The target is a STAS domain-containing protein from Pseudomonadota.

Target sequence: MAIKITEQSDTLTHISIADEMTIYTVLEQKNELLAQLKPGQQLQLDLSAVPEIDSAGMQLLIHLKKKAKQLDNEFSLTNHSQTVVEVIGLFNLTSFFGDPIVITADRSAS

Starting antibody Fv, numbered sequentially along each chain: VH: EVKLQESGAELVKPGASVKLSCKASGYILELELSDWVKQRPGQGLEWIGNILDVIGYVNYNEKFKNKATLTVDTSSSTAYMQLSSLTSDDSAVYYCARYDLSGTVRKYFVLEFWGQGTSVTVSS VL: DIVMTQSQKFMSTSVGDRVSITCKASQNINNYLSWYQQKPGKSPKPLIYWASNRNTGVPDRFTGSRSGTDFTLTISNVQSEDLADYFCEQAYQYPYTFGAGTKLELK

All structures and effects on binding described here are computed predictions, not measurements.

With heavy-chain Tyr108 changed to Ala, predicted binding weakens sharply. In the starting design, our first reference, this CDR-H3 tyrosine lies against target Asp54, Ser55, Leu90 and Phe91 and hydrogen-bonds to the Ser55 backbone. A methyl group can neither span that surface nor supply the bond, which probably explains why the mutant cannot be placed reliably on the target.

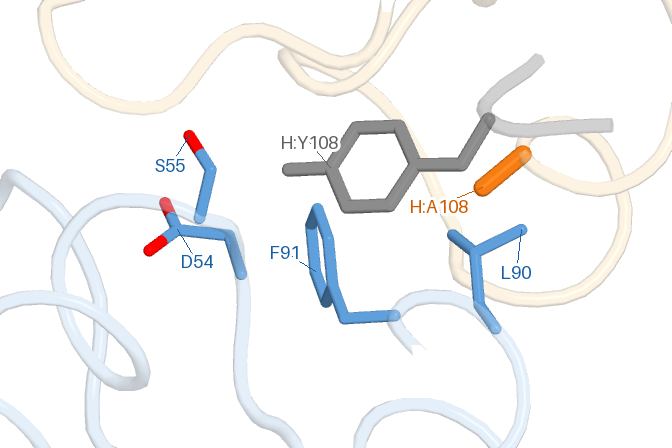
Heavy-chain Tyr108 to Ala beside target Asp54, Ser55, Leu90 and Phe91, with the old side chain gray, the new one orange and the target's residues blue. Throughout, dashed lines are the polar contacts of just the one model drawn; only those that persist from model to model count as bonds in the text.

If light-chain Tyr96 is swapped for Phe, binding is expected to go up. The CDR-L3 tyrosine only grazes target Leu90 and Arg107, whereas phenylalanine rests against Leu90. Removing the hydroxyl plausibly suits this nonpolar neighbor. Heavy-chain Leu33 and light-chain Tyr94 also gain contact with Leu90, and light-chain Tyr32 with target Glu86, although a backbone hydrogen bond to target Lys66 and a contact with Asp106 are lost. This mutant becomes the reference.

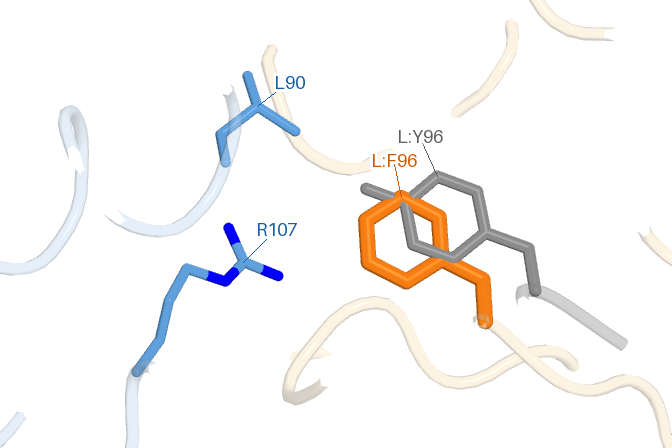
Light-chain Tyr96 to Phe, with target Leu90 and Arg107.

Engineered into the reference, heavy-chain Tyr108 to Thr loosens predicted binding. Threonine has a hydroxyl but apparently too little reach: it gives up the tyrosine's interactions with target Asp54 and Ser55 and only brushes Leu90. Heavy-chain Leu101 still meets Ser55 but loses its backbone hydrogen bond there. Tyr108 stays.

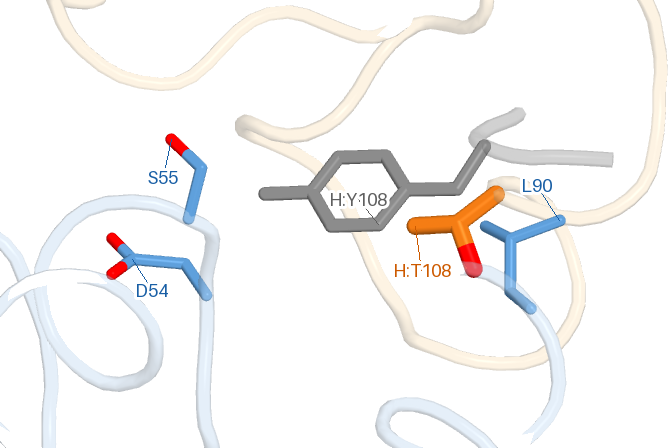
Heavy-chain Tyr108 to Thr, with target Asp54, Ser55 and Leu90.

With heavy-chain Val54 to Tyr, light-chain Tyr92 to Leu and light-chain Gln93 to Ser, modelled binding improves. In CDR-H2, valine reaches only target Ile62, while the larger tyrosine also covers Gln59 on the same helix. Heavy-chain Ile55 and Tyr57 gain contacts with target Ile62 and Phe96, respectively. In CDR-L3, Tyr92 hardly meets target Arg107, but Leu92 lies against Arg107 and Ser108 and forms a backbone hydrogen bond to the arginine. Light-chain position 93 makes no lasting contact in either form. Broader coverage may explain the gain, though no single swap can be credited. All three enter the reference.

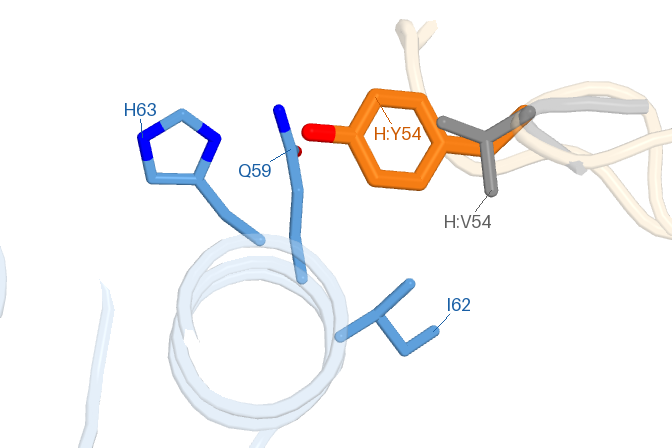
Heavy-chain Val54 to Tyr, with target Gln59, Ile62 and His63.

If heavy-chain Leu101 and light-chain Tyr94 both become Phe, predicted binding drops steeply. In CDR-H3, Phe101 keeps the leucine's backbone hydrogen bond to target Ser55 and its contact with Phe91, while adding contact with Ser55 and Leu90. In CDR-L3, Phe94 loses the tyrosine's hydrogen bond to the target Leu90 backbone and shifts from Leu90 to Phe91, remaining beside Asn92. The missing hydroxyl or crowding by the new heavy-chain ring could be responsible. Touching more of the target is evidently not enough, and the reference is unchanged.

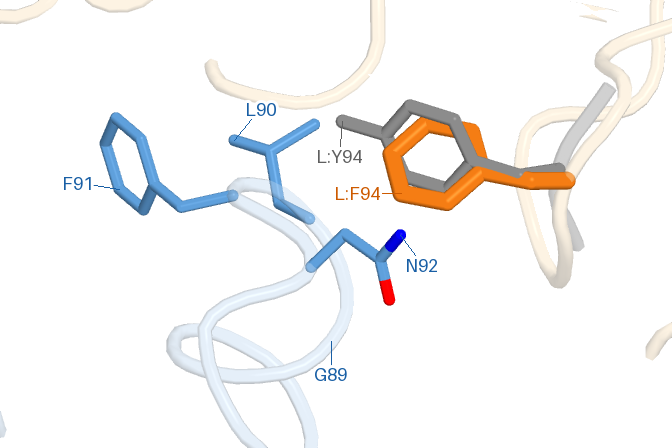
Light-chain Tyr94 to Phe, with target Gly89, Leu90, Phe91 and Asn92.

Introduced together, light-chain Asn30 to Arg, Leu92 to Ile and Tyr94 to Arg greatly loosen predicted binding. In CDR-L1, Arg30 trades the asparagine's interactions with target Ala109 and Ser110 for a salt bridge to Glu86. Ile92 loses the backbone hydrogen bond to target Arg107 and scarcely touches it. Arg94 hydrogen-bonds to the backbone of target Gly89 and Leu90, but no longer covers Leu90 as the ring did. Heavy-chain Ile55 also loses target Ile62 and Lys66, and heavy-chain Tyr99 loses Leu90. The new polar bonds seem not to repay the lost packing, and none of the swaps is kept.

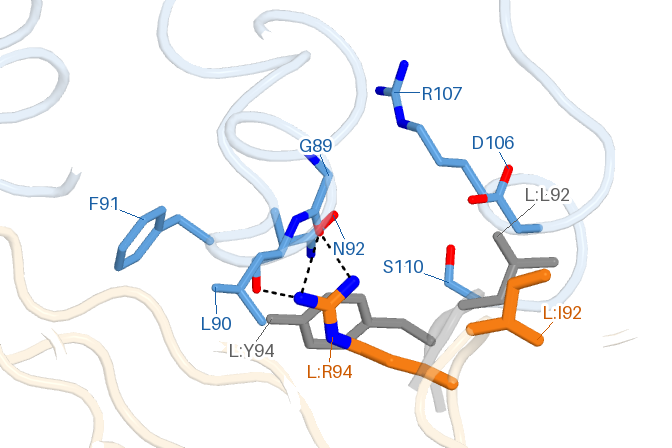
Light-chain Tyr94 to Arg and Leu92 to Ile, with target Gly89, Leu90, Phe91, Asn92, Asp106, Arg107 and Ser110.

With heavy-chain Leu29 to Ala and Glu30 to Pro, computed binding improves. In CDR-H1, Leu29 only skims target Ser55, so alanine gives up little. Glu30 touches and hydrogen-bonds to target Gln59, whereas Pro30 fits against Ser55, Ala56 and Gln59 and bonds to Gln59 through its backbone. Proline restricts the backbone and may hold the loop in a shape suited to this helix, although the two swaps are not separated. Heavy-chain Leu31 now reaches target Ile62, and heavy-chain Tyr57 and Tyr108 gain hydrogen bonds to the target Asn92 backbone and Ser55, respectively. This mutant is the new reference.

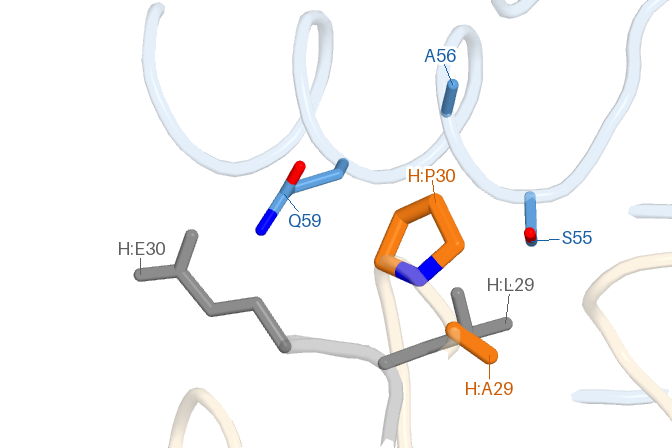
Heavy-chain Glu30 to Pro and Leu29 to Ala, with target Ser55, Ala56 and Gln59 and the old binder laid onto the new pose.

If heavy-chain Glu32 to His, heavy-chain Lys107 to Arg and light-chain Leu92 to Tyr are applied, binding is predicted to go down. None of the three original residues holds a persistent target contact in the current reference, and among the replacements only Tyr92 comes close, grazing target Arg107. Yet heavy-chain Pro30 loses its contacts with target Ser55 and Ala56 and its bond to Gln59. The effect looks indirect, perhaps through the nearby His32 disturbing CDR-H1. The reference stands.

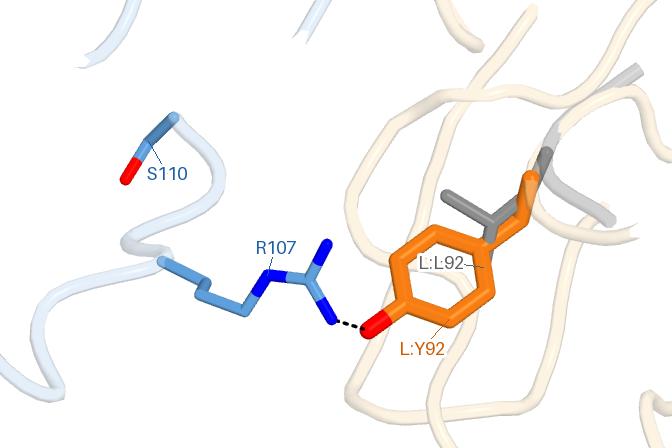
Light-chain Leu92 to Tyr, with target Arg107 and Ser110.

Built into the reference, heavy-chain Tyr99 to Arg, heavy-chain Tyr108 to Ala and light-chain Leu92 to Tyr loosen modelled binding. In CDR-H3, Arg99 still lies against target Leu90, as the tyrosine does, while light-chain position 92 stays out of contact. Ala108 forfeits target Asp54 and the hydrogen bonds to Ser55, retaining only a trace of contact with Leu90. Heavy-chain Tyr57 and Leu101 lose hydrogen bonds too. Given the earlier single swaps, Ala108 is the likeliest cause, and the mutant is set aside.

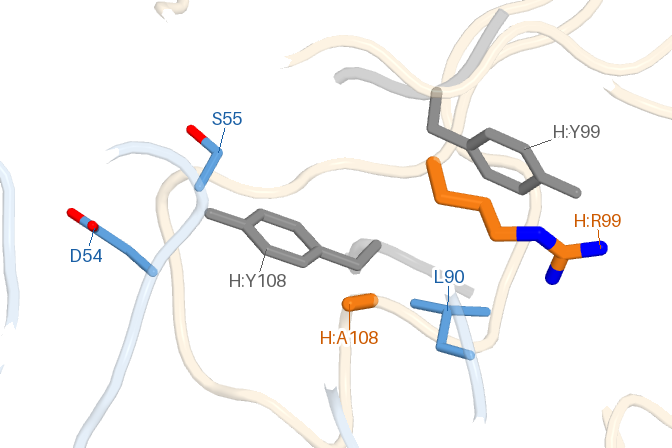
Heavy-chain Tyr108 to Ala and Tyr99 to Arg, with target Asp54, Ser55 and Leu90.

With heavy-chain Glu32 to His and Val105 to Ala, predicted binding weakens. Val105 in CDR-H3 lightly touches target Ile53, Asp54 and Val87, and alanine still brushes Ile53 and Val87, so little changes there. His32 stays clear of the target, but heavy-chain Pro30 loses the same interactions as in the previous His32 mutant. The repetition suggests that Glu32 helps position CDR-H1, without proving it. Neither swap is retained.

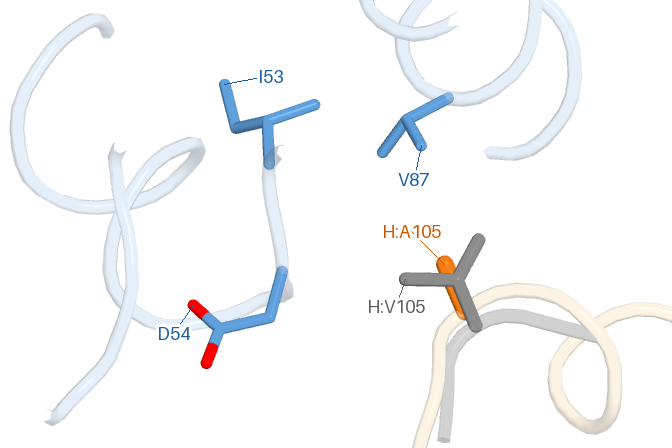
Heavy-chain Val105 to Ala, with target Ile53, Asp54 and Val87.

If heavy-chain Ile55 to His, Val105 to Met and Phe109 to Tyr are combined, binding is expected to fall sharply. In the reference, Ile55 of CDR-H2 nestles against target Ile62, Lys66 and Phe96, Phe109 of CDR-H3 rests on Leu90, and Val105 is peripheral. Two of the swaps thus bring polar groups to largely nonpolar contacts, which may be costly. The mutant has no dependable modelled pose, so new contacts cannot be read, and the reference is kept.

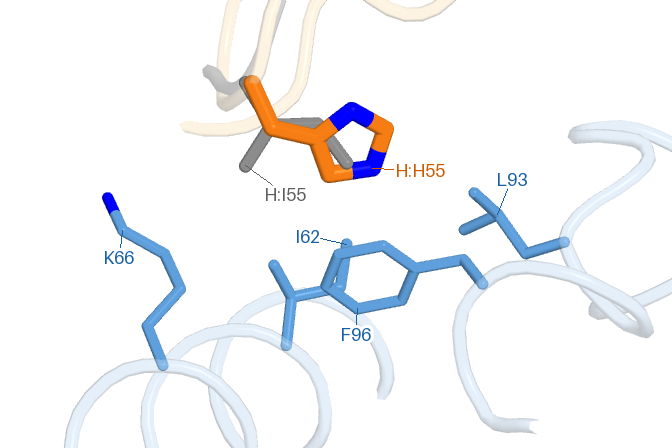
Heavy-chain Ile55 to His, with target Ile62, Lys66, Leu93 and Phe96 and the mutant laid onto the earlier design's pose.

Placed in the reference, heavy-chain Glu32 to His and Tyr108 to Ala loosen predicted binding. His32 again makes no lasting contact, and Ala108 again abandons target Asp54 and Ser55 and only grazes Leu90. Heavy-chain Pro30 loses its packing with target Gln59, heavy-chain Ile55 its contact with Ile62, and heavy-chain Tyr57 its bond to Asn92. Either swap could contribute, and both are dropped.

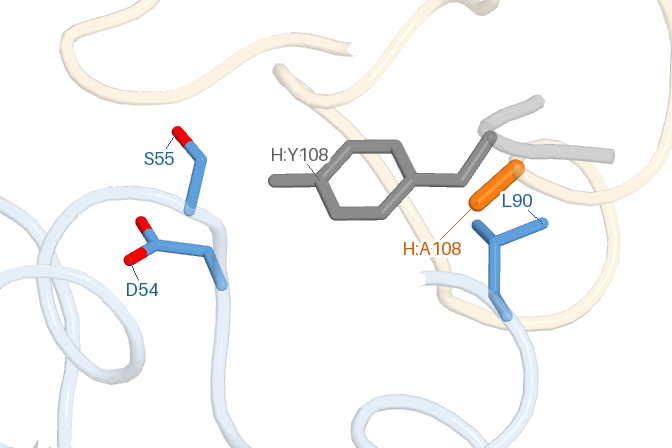
Heavy-chain Tyr108 to Ala, with target Asp54, Ser55 and Leu90.

With heavy-chain Tyr108 to Pro, modelled binding weakens greatly. Like alanine and threonine, proline hardly reaches target Leu90 and makes none of the tyrosine's bonds to Ser55. Its constrained backbone may also distort CDR-H3. The losses extend to CDR-H2, including hydrogen bonds from heavy-chain Tyr54 to target His63 and from heavy-chain Tyr57 to Asn92. The tyrosine remains.

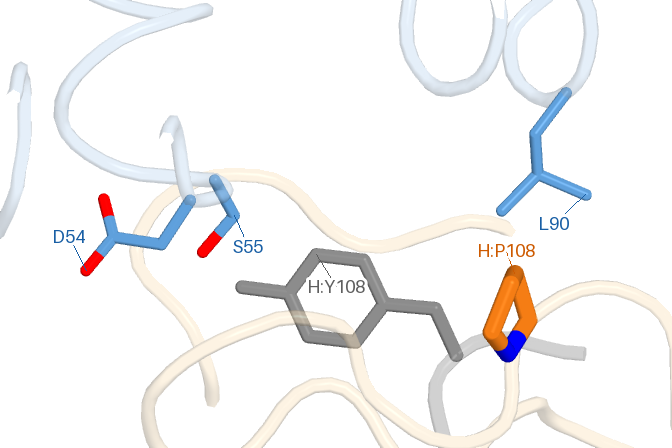
Heavy-chain Tyr108 to Pro, with target Asp54, Ser55 and Leu90.

If light-chain Asn28 is swapped for Tyr, binding is predicted to stay about flat. The CDR-L1 asparagine makes no persistent contact, while the tyrosine reaches target Arg107. That residue lies near the target's C-terminus, where a possibly mobile chain may offer little to grip. The swap is not carried forward.

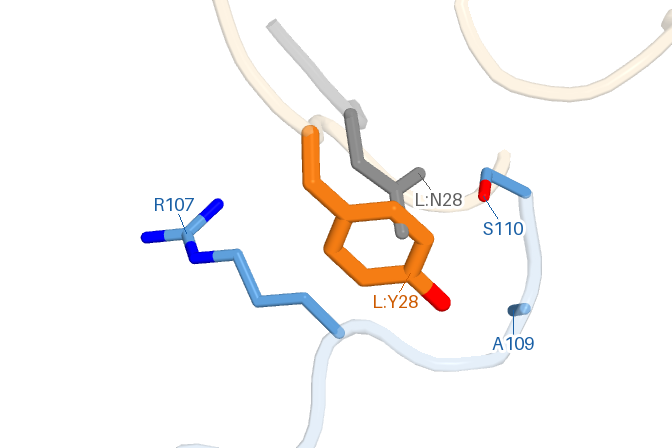
Light-chain Asn28 to Tyr, with target Arg107, Ala109 and Ser110.

Engineered into the reference, heavy-chain Tyr99 to Asn roughly preserves predicted binding. The smaller residue only brushes target Leu90, where the ring made full contact, and light-chain Phe96 loses its Leu90 contact too. Several other binder residues surround this leucine and may compensate. With no gain, the reference keeps Tyr99.

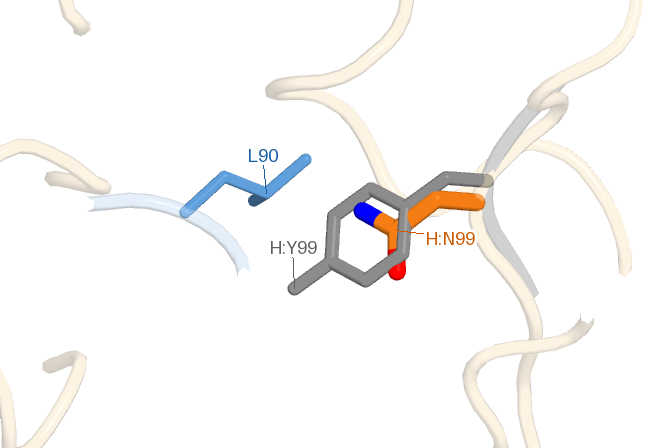
Heavy-chain Tyr99 to Asn, with target Leu90.

With heavy-chain Val105 to Ala and light-chain Tyr94 to Asn, computed binding weakens severely. Ala105 again alters only faint contacts. Asn94, however, loses the tyrosine's packing and hydrogen bond at target Leu90 and scarcely reaches Asn92. Heavy-chain Tyr57 and Asn59 also lose their hydrogen bonds to target Asn92. Tyr94 is never swapped alone, but the Phe, Arg and Asn mutants all fare much worse, suggesting that ring and hydroxyl are needed together. The reference is unchanged.

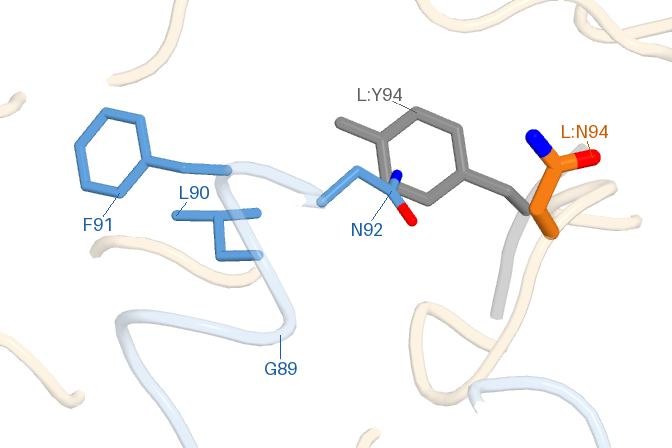
Light-chain Tyr94 to Asn, with target Gly89, Leu90, Phe91 and Asn92.

If heavy-chain Leu31 becomes Ile, binding is expected to go down. This CDR-H1 leucine fits among target Ser55, Met58, Gln59, Ile62 and Phe91, whereas isoleucine misses Ser55 and Ile62. Heavy-chain Pro30 also loses Ser55, and heavy-chain Tyr54 and Tyr57 lose their hydrogen bonds. The two side chains match in size but branch at different carbons, so shape is the probable cause. Leu31 stays.

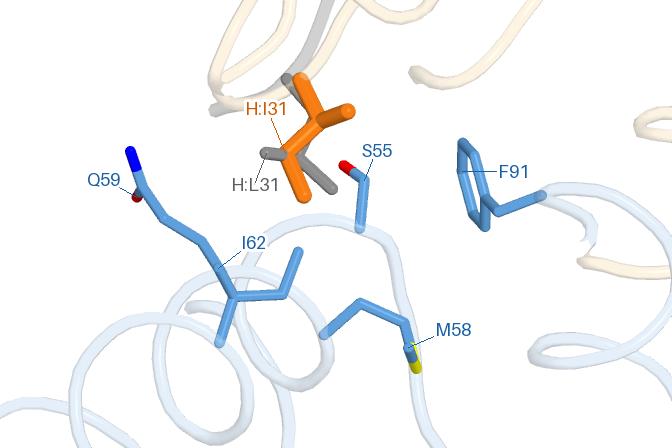
Heavy-chain Leu31 to Ile, with target Ser55, Met58, Gln59, Ile62 and Phe91.

The best design is therefore the last reference, carrying heavy-chain Ala29, Pro30 and Tyr54 and light-chain Leu92, Ser93 and Phe96. Its interface is modelled with confidence, and it is predicted to bind far better than the starting antibody.

Final sequence: VH: EVKLQESGAELVKPGASVKLSCKASGYIAPLELSDWVKQRPGQGLEWIGNILDYIGYVNYNEKFKNKATLTVDTSSSTAYMQLSSLTSDDSAVYYCARYDLSGTVRKYFVLEFWGQGTSVTVSS VL: DIVMTQSQKFMSTSVGDRVSITCKASQNINNYLSWYQQKPGKSPKPLIYWASNRNTGVPDRFTGSRSGTDFTLTISNVQSEDLADYFCEQALSYPFTFGAGTKLELK

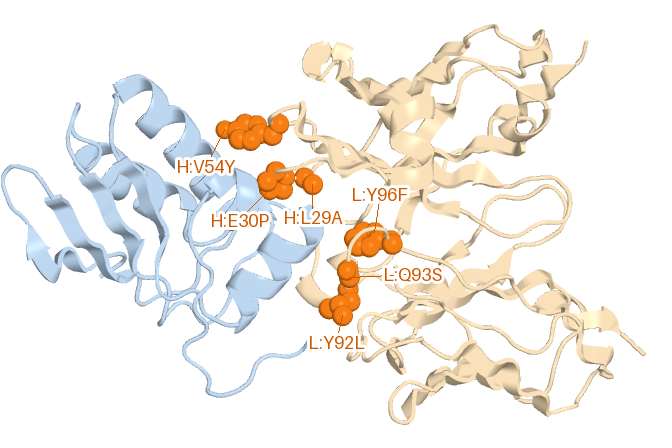
The whole final complex, with the target pale blue, the binder pale orange and the side chains that differ from the start as orange spheres.

The predictions favor a binder that covers two mostly helical stretches of the target, Asp54 to Lys66 and Glu86 to Phe96, with well-fitted nonpolar and aromatic side chains. Heavy-chain Leu31 bridges the two and suits the site better than its isomer. Heavy-chain Pro30, Tyr54 and Ile55 follow the first stretch. Around target Leu90, Phe91 and Leu93, the favored design places heavy-chain Leu33, Leu52, Leu101 and Phe109 and light-chain Phe96.

Tyrosine is favored where a ring can pack while also hydrogen-bonding, above all at heavy-chain 108, facing target Ser55, and light-chain 94, facing the Leu90 backbone. Heavy-chain Tyr57 and Asn59 supply further bonds to target Asn92. Heavy-chain 99 and light-chain 28 each tolerate the single swap tried, and extra contact with the target's tail brings no clear gain by itself.

The predictions argue against small residues or proline at heavy-chain 108 and isoleucine at heavy-chain 31. Less certainly, because the swaps come in groups, they also disfavor replacing light-chain Tyr94, putting histidine at heavy-chain 32, and adding polar groups at heavy-chain 55 and 109.